The target was an HMA domain-containing protein from Flavobacteriaceae.

Target sequence: MKTLLFSLFLCLTFFTTQAQINSKTSDATLLVNGNECNKCSLELTREGLKKMTLATNSESVKIVSFKLKVPGCPTIHVYGHKFNHRGLSALKKASIGSRIAIFGIDTNKGVIKTSVRVTLK

Starting nanobody, numbered sequentially rather than by an antibody scheme: EVQLVESGGGLVQPGGSLRLSCVGSGRTSSIDSMGWYRQAPGQEPEFLARIFGDGSTIYADSVKGRFTISRDLAKSTVYLQMDYLKPEDTAVYYCNAQLRDSDDNAWGQGTQVTVSS

This is the structural model for those sequences.
């Protein structure tokens, strides 16, 4: 009986050590135009894409920056949660059917690993 | 396949300065941007700064004007200059790299900064 308790104690200490896993990744869920998105694929019109906003499901976790890739353009770093002028300019150049990627998301409380694929319709 | 190692942490008095370094090795050509986070015990991680491939930077409001991120591209190294340090800056400081071809980030092991009153 004491040997079993000893083994359980060691397992608990081992589990607590392993439970100190790096928490620099945010556990908040990405919202795209208010809808939850985990590795989502969207079809948006040019007008819908220009109005797109990023947020999280937590009021305390705010988007700091993200990256935008439009085929044929260099990757654009966007500060905040809405497209900047460079992002909007790149979007004007995209053809119908282009696959646009949004990724590299920093928040004030960690990294979000989710990416968004948008097909321009 | 990208390894990051932080250094330069330590004990410093309030009002003092410290410079952190983060050296990348391995497939460093896959690094798109580098940045810094910190975490104190029992707290959530906190974004501090990021420097992008074009040299542009962003900072958290809490450190703007006191912290400066910079880089040496030839050495695959990013720096965090920390001035006017406060006890509230006490934390483990983590280097981070965003990769071009992956949703994942590379993280260093962290370096302790302690600002004693």
């Amino acid at each position: 009986m004491k040997t079993l308790l000893f083994s359980l104690f060691l397992c608990l200490t081992f589990f607590t050590t392993q439970a100190q896993i790096n928490s620099k990744t945010s556990d908040a869920t990405l919202l795209v135009n208010g809808n939850e998105c985990n590795k989502c694929s969207l079809e948006l019109t040019r007008e819908g894409l220009k109005k797109m906003t990023l947020a999280t499901n937590s009021e305390s976790v705010k988007i700091v920056s993200f990256k935008l890739k439009v085929p044929g353009c260099p990757t654009i770093h966007v500060y905040g949660h809405k497209f900047n002028h460079r992002g909007l300019s790149a979007l004007k150049k995209a053809s119908i059917g282009s696959r646009i990627a949004i990724f590299g998301i920093d928040t004030n409380k960690g990294v979000i690993k989710t990416s968004v694929r948008v097909t321009l319709k | 396949e990208v390894q990051l190692v932080e250094s330069g942490g330590g004990l410093v008095q309030p009002g003092g300065s410290l410079r952190l370094s983060c050296v990348g090795s391995g497939r460093t050509s896959s690094i798109d941007s580098m940045g810094w986070y910190r975490q104190a015990p029992g707290q959530e991680p906190e974004f501090l700064a990021r420097i992008f491939g074009d040299g542009s930077t962003i900072y958290a409001d809490s450190v703007k004007g006191r912290f400066t991120i910079s880089r040496d591209l030839a050495k695959s190294t990013v720096y965090l200059q920390m001035d006017y340090l406060k006890p509230e800056d006490t934390a483990v400081y983590y280097c981070n790299a965003q990769l071009r071809d992956s949703d994942d980030n590379a993280w260093g092991q962290g370096t302790q900064v302690t600002v004693s009153s």

All structures and binding changes were computed rather than measured, with each outcome reflecting how a structure prediction model scored the variant's interface.

## Variant 1: D32S

D32S, in CDR1 of the binder, lowered predicted affinity, and the starting design remained the parent sequence. The aspartate had formed a salt bridge with target K67, whereas serine offered that lysine a hydrogen bond. A neutral hydroxyl was probably an incomplete substitute for the charge pairing.

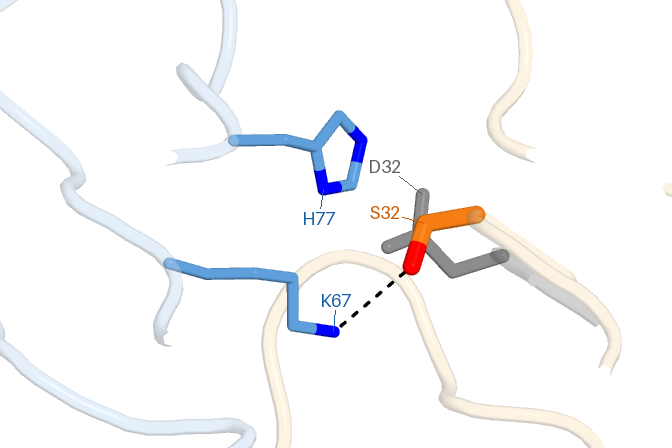
D32S beside target K67 and H77, with the old side chain in gray, the new one in orange and target residues in blue. These views use one predicted model apiece and draw its polar contacts as dashes; the discussion ignores those that don't recur across predictions.

## Variant 2: R100Q and D103P

The CDR3 mutations R100Q and D103P were together superior by the score, and both were kept. Binder Q100 grazed target F103, where arginine had found no steady partner. Binder P103 also brushed that ring, while retaining light contact with target K113 and S115. A salt bridge from binder D104 to target K113 was lost. Uncharged residues may have better suited the aromatic surface, but such faint contacts did not establish a cause.

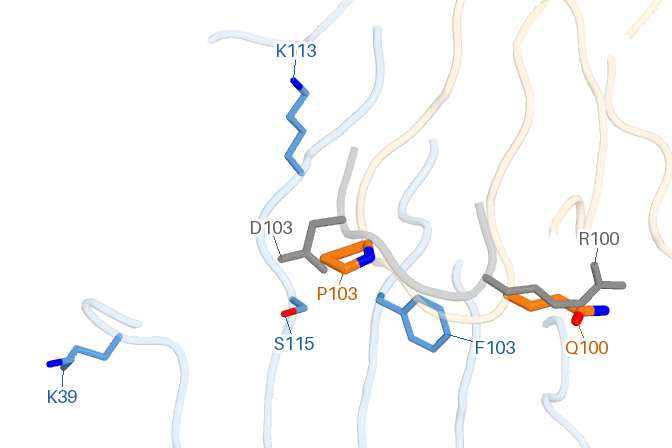
R100Q and D103P with target K39, F103, K113 and S115.

## Variant 3: D54G

Predicted affinity was essentially unchanged by D54G in CDR2, and the mutation was not adopted. The aspartate had only skimmed target R86 in the parent model, and glycine made no lasting contact, so there was apparently little to lose.

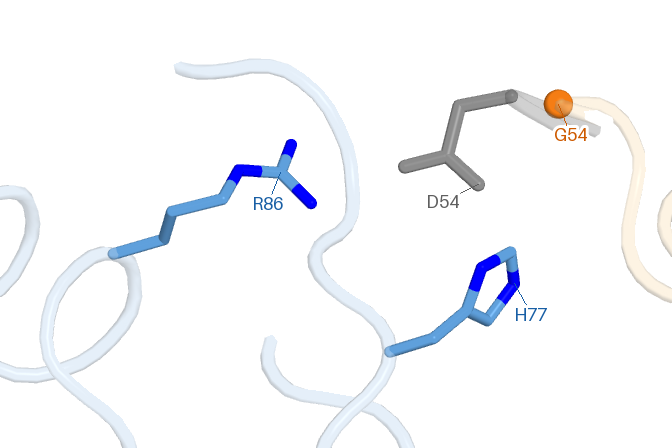
D54G with target H77 and R86.

## Variant 4: R50E, Q100F and S102G

With R50E in CDR2 and Q100F and S102G in CDR3, predicted affinity fell sharply, and all three were discarded. The nanobody adopted a different pose. Binder R50 had formed a salt bridge with target D106, but E50 paired with target R99 instead. Binder F100 lay against target G72, and G102 lost the serine's slight contact with target F103. Charge reversal opposite an aspartate was a plausible cause, although it was never tested alone.

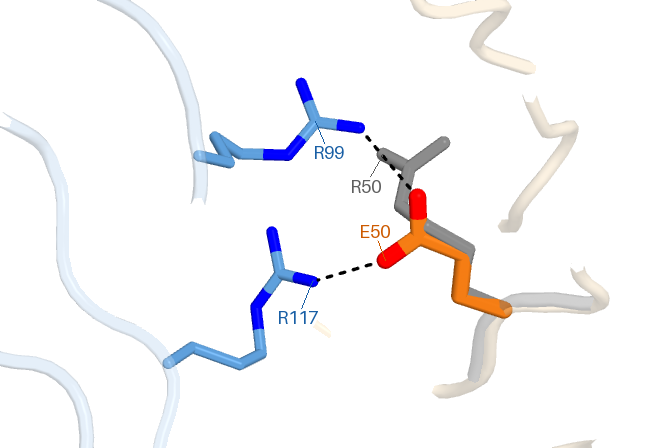
R50E with target R99 and R117, with the old binder superimposed on the new pose.

## Variant 5: F52P

F52P in CDR2 was expected to enhance affinity and entered the parent sequence. Phenylalanine had rested against target H77 and Y79, while proline retained only H77. The smaller footprint did not explain the gain; the compact, constrained ring may have helped the loop settle against this strand.

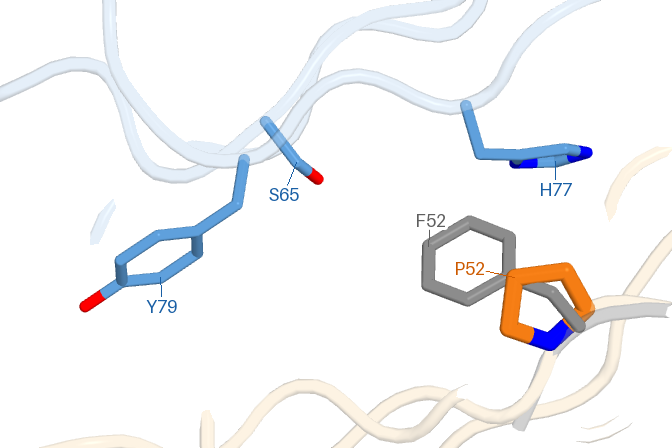
F52P with target S65, H77 and Y79.

## Variant 6: P52F and P103E

The reversion P52F, combined with P103E in CDR3, was inferior by the score and was set aside. Binder F52 again reached target Y79 as well as H77, and binder S56 gained a hydrogen bond to Y79. In place of proline's light contacts, E103 formed salt bridges with target K39 and R117 and a hydrogen bond with S115. These added contacts did not account for the decline, which may simply have reflected undoing F52P.

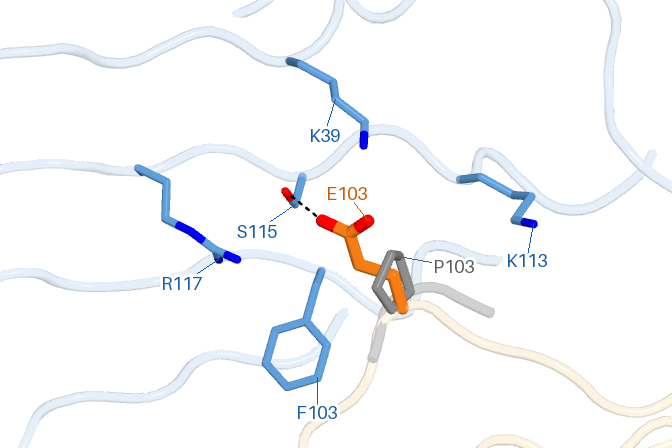
P103E with target K39, F103, K113, S115 and R117.

## Variant 7: D32Q and D54G

Pairing D32Q with D54G caused a large fall in predicted affinity, so the parent sequence stood. Binder D32 had held a salt bridge to target K67 and a hydrogen bond to H77; glutamine merely leaned on the lysine. Glycine removed the salt bridge that D54 made with target R86 in this parent. A new hydrogen bond from binder Q98 to target D106 apparently did not compensate.

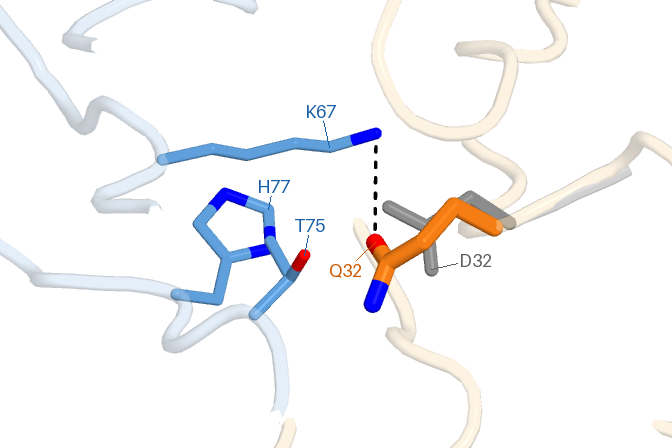
D32Q with target K67, T75 and H77.

## Variant 8: D32Q

On its own, D32Q was also far inferior by the score and was not retained. The bonds to target K67 and H77 gave way to glancing contacts with K67 and T75, although binder D104 regained its salt bridge with target K113. This mutation thus sufficed for a large loss, probably because it deprived K67 of a polar partner.

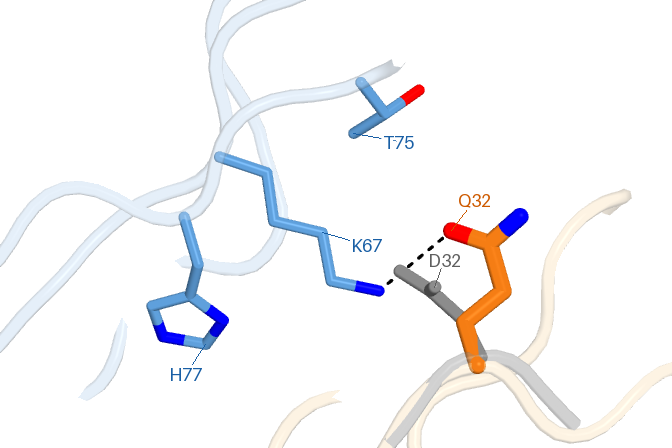
The single mutation D32Q with target K67, T75 and H77.

## Variant 9: D32Q, D54G and L99Y

When D32Q and D54G were joined by L99Y in CDR3, predicted affinity rose, and all three were carried forward. The salt bridges to target K67 and R86 were again lost, but Q32 now hydrogen-bonded to K67 and nestled against it and target T75. Binder S33 and Q98 also gained hydrogen bonds to K67, with Q98 releasing the backbone of target G104, and binder R50 settled against target H77.

Y99 itself only brushed target K67 and F103, where leucine had made a backbone hydrogen bond to K67. Yet L99Y was the sole difference from variant 7, so it was decisive in this background. Its effect was probably indirect, arranging neighboring polar groups around the lysine's ammonium group.

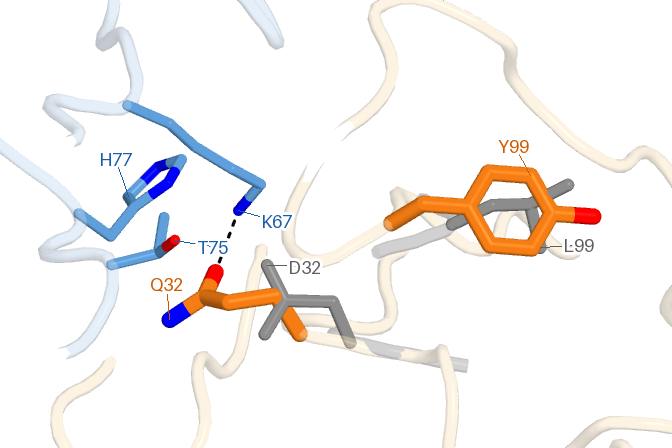
D32Q and L99Y with target K67, T75 and H77.

## Variant 10: S33N and N105E

S33N in CDR1 with N105E in CDR3 was expected to reduce affinity greatly, and neither was kept. In the parent, S33 had hydrogen-bonded to target K67 and N105 had lain against target V111. The variant could not be placed reliably on the target, so its contacts could not be interpreted.

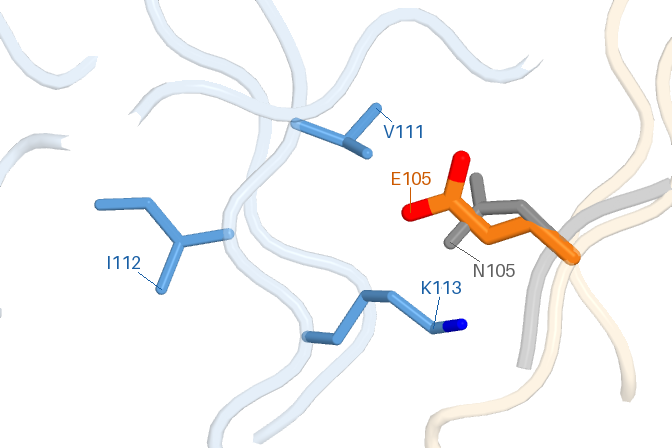
N105E with target V111, I112 and K113, with the variant superimposed on the parent's pose.

## Variant 11: Q100S and D101V

The CDR3 pair Q100S and D101V left the score about level, and the parent sequence was retained. Serine preserved the hydrogen bond from the backbone of position 100 to target T75, an interaction that need not depend on the side chain. Valine added light contacts with target K69 and T75 to the existing one with F103, and binder P103 moved against target S115, with no evident net benefit.

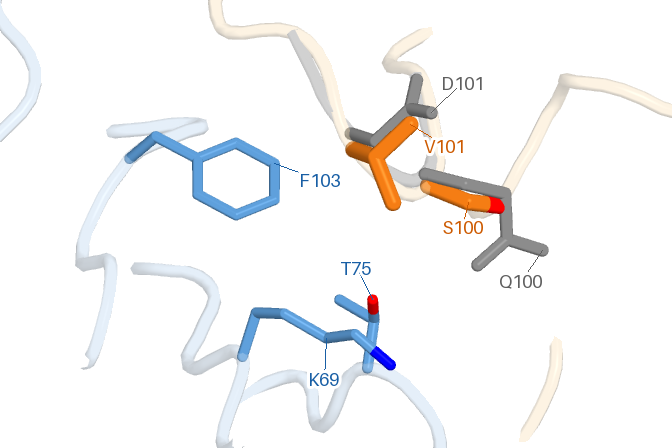
Q100S and D101V with target K69, T75 and F103.

## Variant 12: Q32M and D101G

Predicted affinity dropped steeply with Q32M and D101G, which were rejected. Methionine still lay against target K67 and T75 but lacked glutamine's hydrogen bond. Glycine lost a slight contact with target F103, and the backbone bond from binder Q100 to T75 disappeared, although binder P103 gained packing with target S115. Either the missing amide or a more flexible CDR3 could have been responsible.

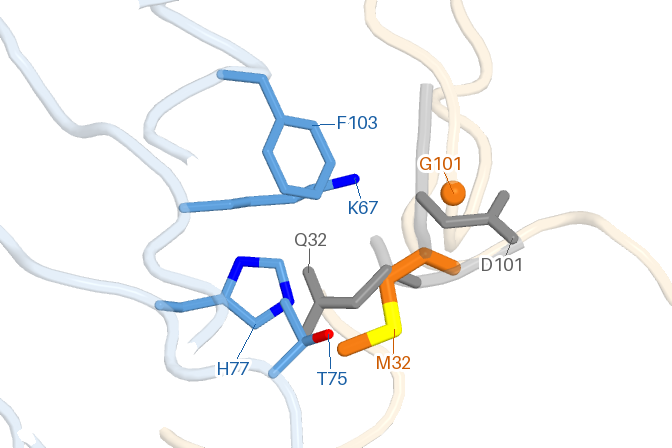
Q32M and D101G with target K67, T75, H77 and F103.

## Variant 13: Q32Y

Q32Y was inferior by the score, so glutamine stayed. Tyrosine covered target K67, T75 and H77 and hydrogen-bonded to the backbone of the latter two, while binder I58 also reached H77. The hydrogen bond to K67 was lost, however, suggesting that engaging the lysine's charged group mattered more than broadening the contact.

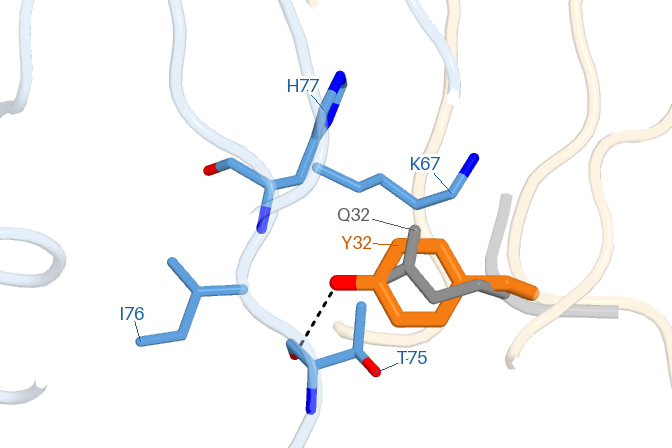
Q32Y with target K67, T75, I76 and H77.

## Variant 14: Q32W and S33Y

The adjacent mutations Q32W and S33Y were expected to reduce affinity severely and were dropped. Both original residues had hydrogen-bonded to target K67, and no dependable pose emerged with their replacements. Two bulky aromatic groups may have overcrowded the space around the lysine.

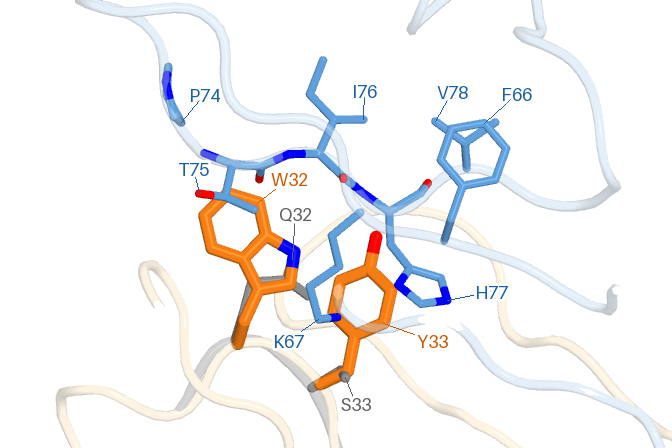
Q32W and S33Y near target K67, T75 and H77, with the variant superimposed on the parent's pose.

## Variant 15: S33N

S33N alone produced a large fall in predicted affinity, and serine was retained. Asparagine hydrogen-bonded to target H77 instead of K67. Binder Q98 also lost its hold on target K67 and D106 and returned to the backbone of G104, although the backbone of binder Y99 gained a bond to K67. A modest increase in size seemed enough to disrupt the polar network, and may also have contributed to the loss in variant 10.

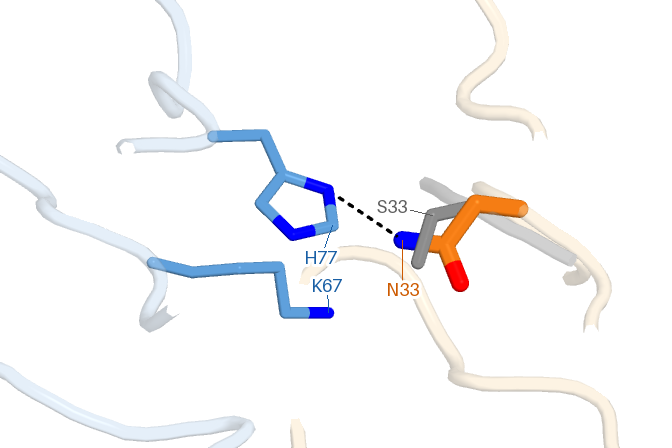
S33N with target K67 and H77.

## Variant 16: P52S and Y99R

The variant carrying P52S and Y99R was far inferior by the score and went no further. Serine only grazed target H77, against which proline had packed. Arginine kept a faint contact with target F103 but none with K67. New contacts from binder Q39 and P45 to target S23 apparently gave little relief. A looser CDR2 and a positive charge near the lysine were both possible causes.

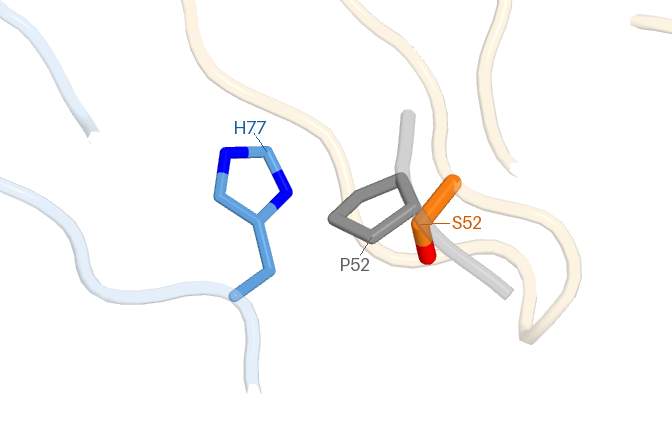
P52S with target H77.

## Variant 17: D104E and N105L

With D104E and N105L in CDR3, predicted affinity fell substantially, leaving the parent sequence in place. Neither acid at position 104 had a steady target contact, and leucine met target V111 as asparagine had. Elsewhere, binder Q32 lost its packing with target T75, binder Q98 exchanged its hydrogen bond to target D106 for one to the G104 backbone, and binder P45 reached target G110. The local contacts did not explain the loss, which may have been indirect.

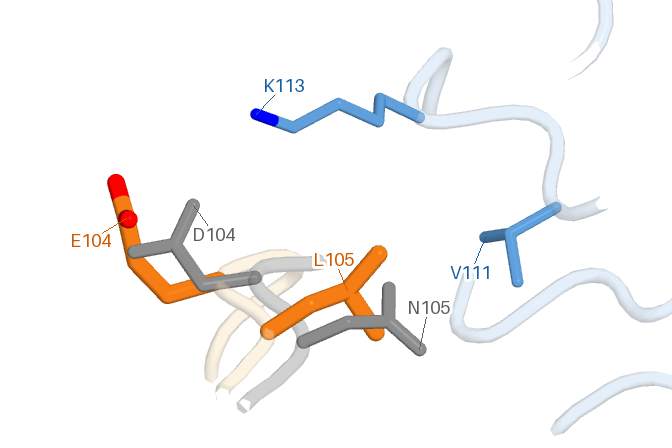
D104E and N105L with target V111 and K113.

## The final design and the target's preferences

Variant 9 was the best overall and was far superior to the starting nanobody by the score, with a confidently predicted interface. It carried D32Q, F52P, D54G, L99Y, R100Q and D103P.

Final sequence: EVQLVESGGGLVQPGGSLRLSCVGSGRTSSIQSMGWYRQAPGQEPEFLARIPGGGSTIYADSVKGRFTISRDLAKSTVYLQMDYLKPEDTAVYYCNAQYQDSPDNAWGQGTQVTVSS

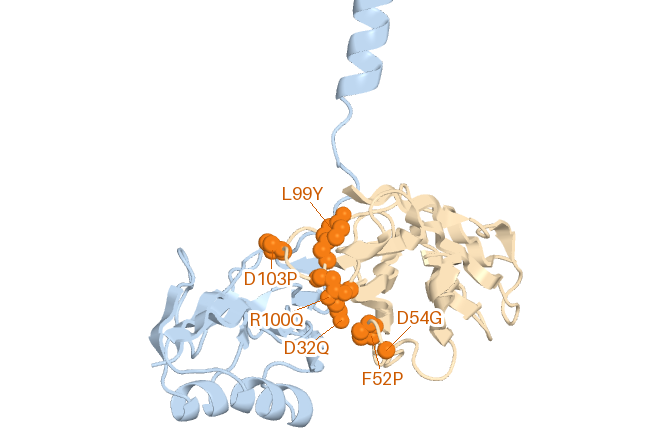
The final complex, with the target in pale blue, the binder in pale orange and side chains that differ from the start as orange spheres.

The predictions favored polar partners for target K67. Aspartate at binder position 32 served initially, but the best arrangement used hydrogen bonds from Q32, a small S33 and Q98. Glutamine at 32 was favored only in the company of tyrosine at 99. In CDR2, the preferred design kept the positive R50 opposite target D106 and placed proline at 52 against target H77. In CDR3, the neutral pair Q100 and P103 was preferred to the original charged pair, and positions 100 and 101 tolerated serine and valine together.

Unmutated binder residues carried much of the remaining interface, so alternatives there were untested. Y37 and F47 presented aromatic rings to the target segment from D106 to V111, E44 paired with target K109, I58 met target Y79, and P45, Y94 and W107 gathered around target K24.

The predictions disfavored enlarging binder position 33 or giving up the polar bond from position 32 to the lysine. They also disfavored combinations that reversed the charge at 50, removed proline at 52 or replaced N105. Additional contacts, even salt bridges, did not by themselves signal higher predicted affinity.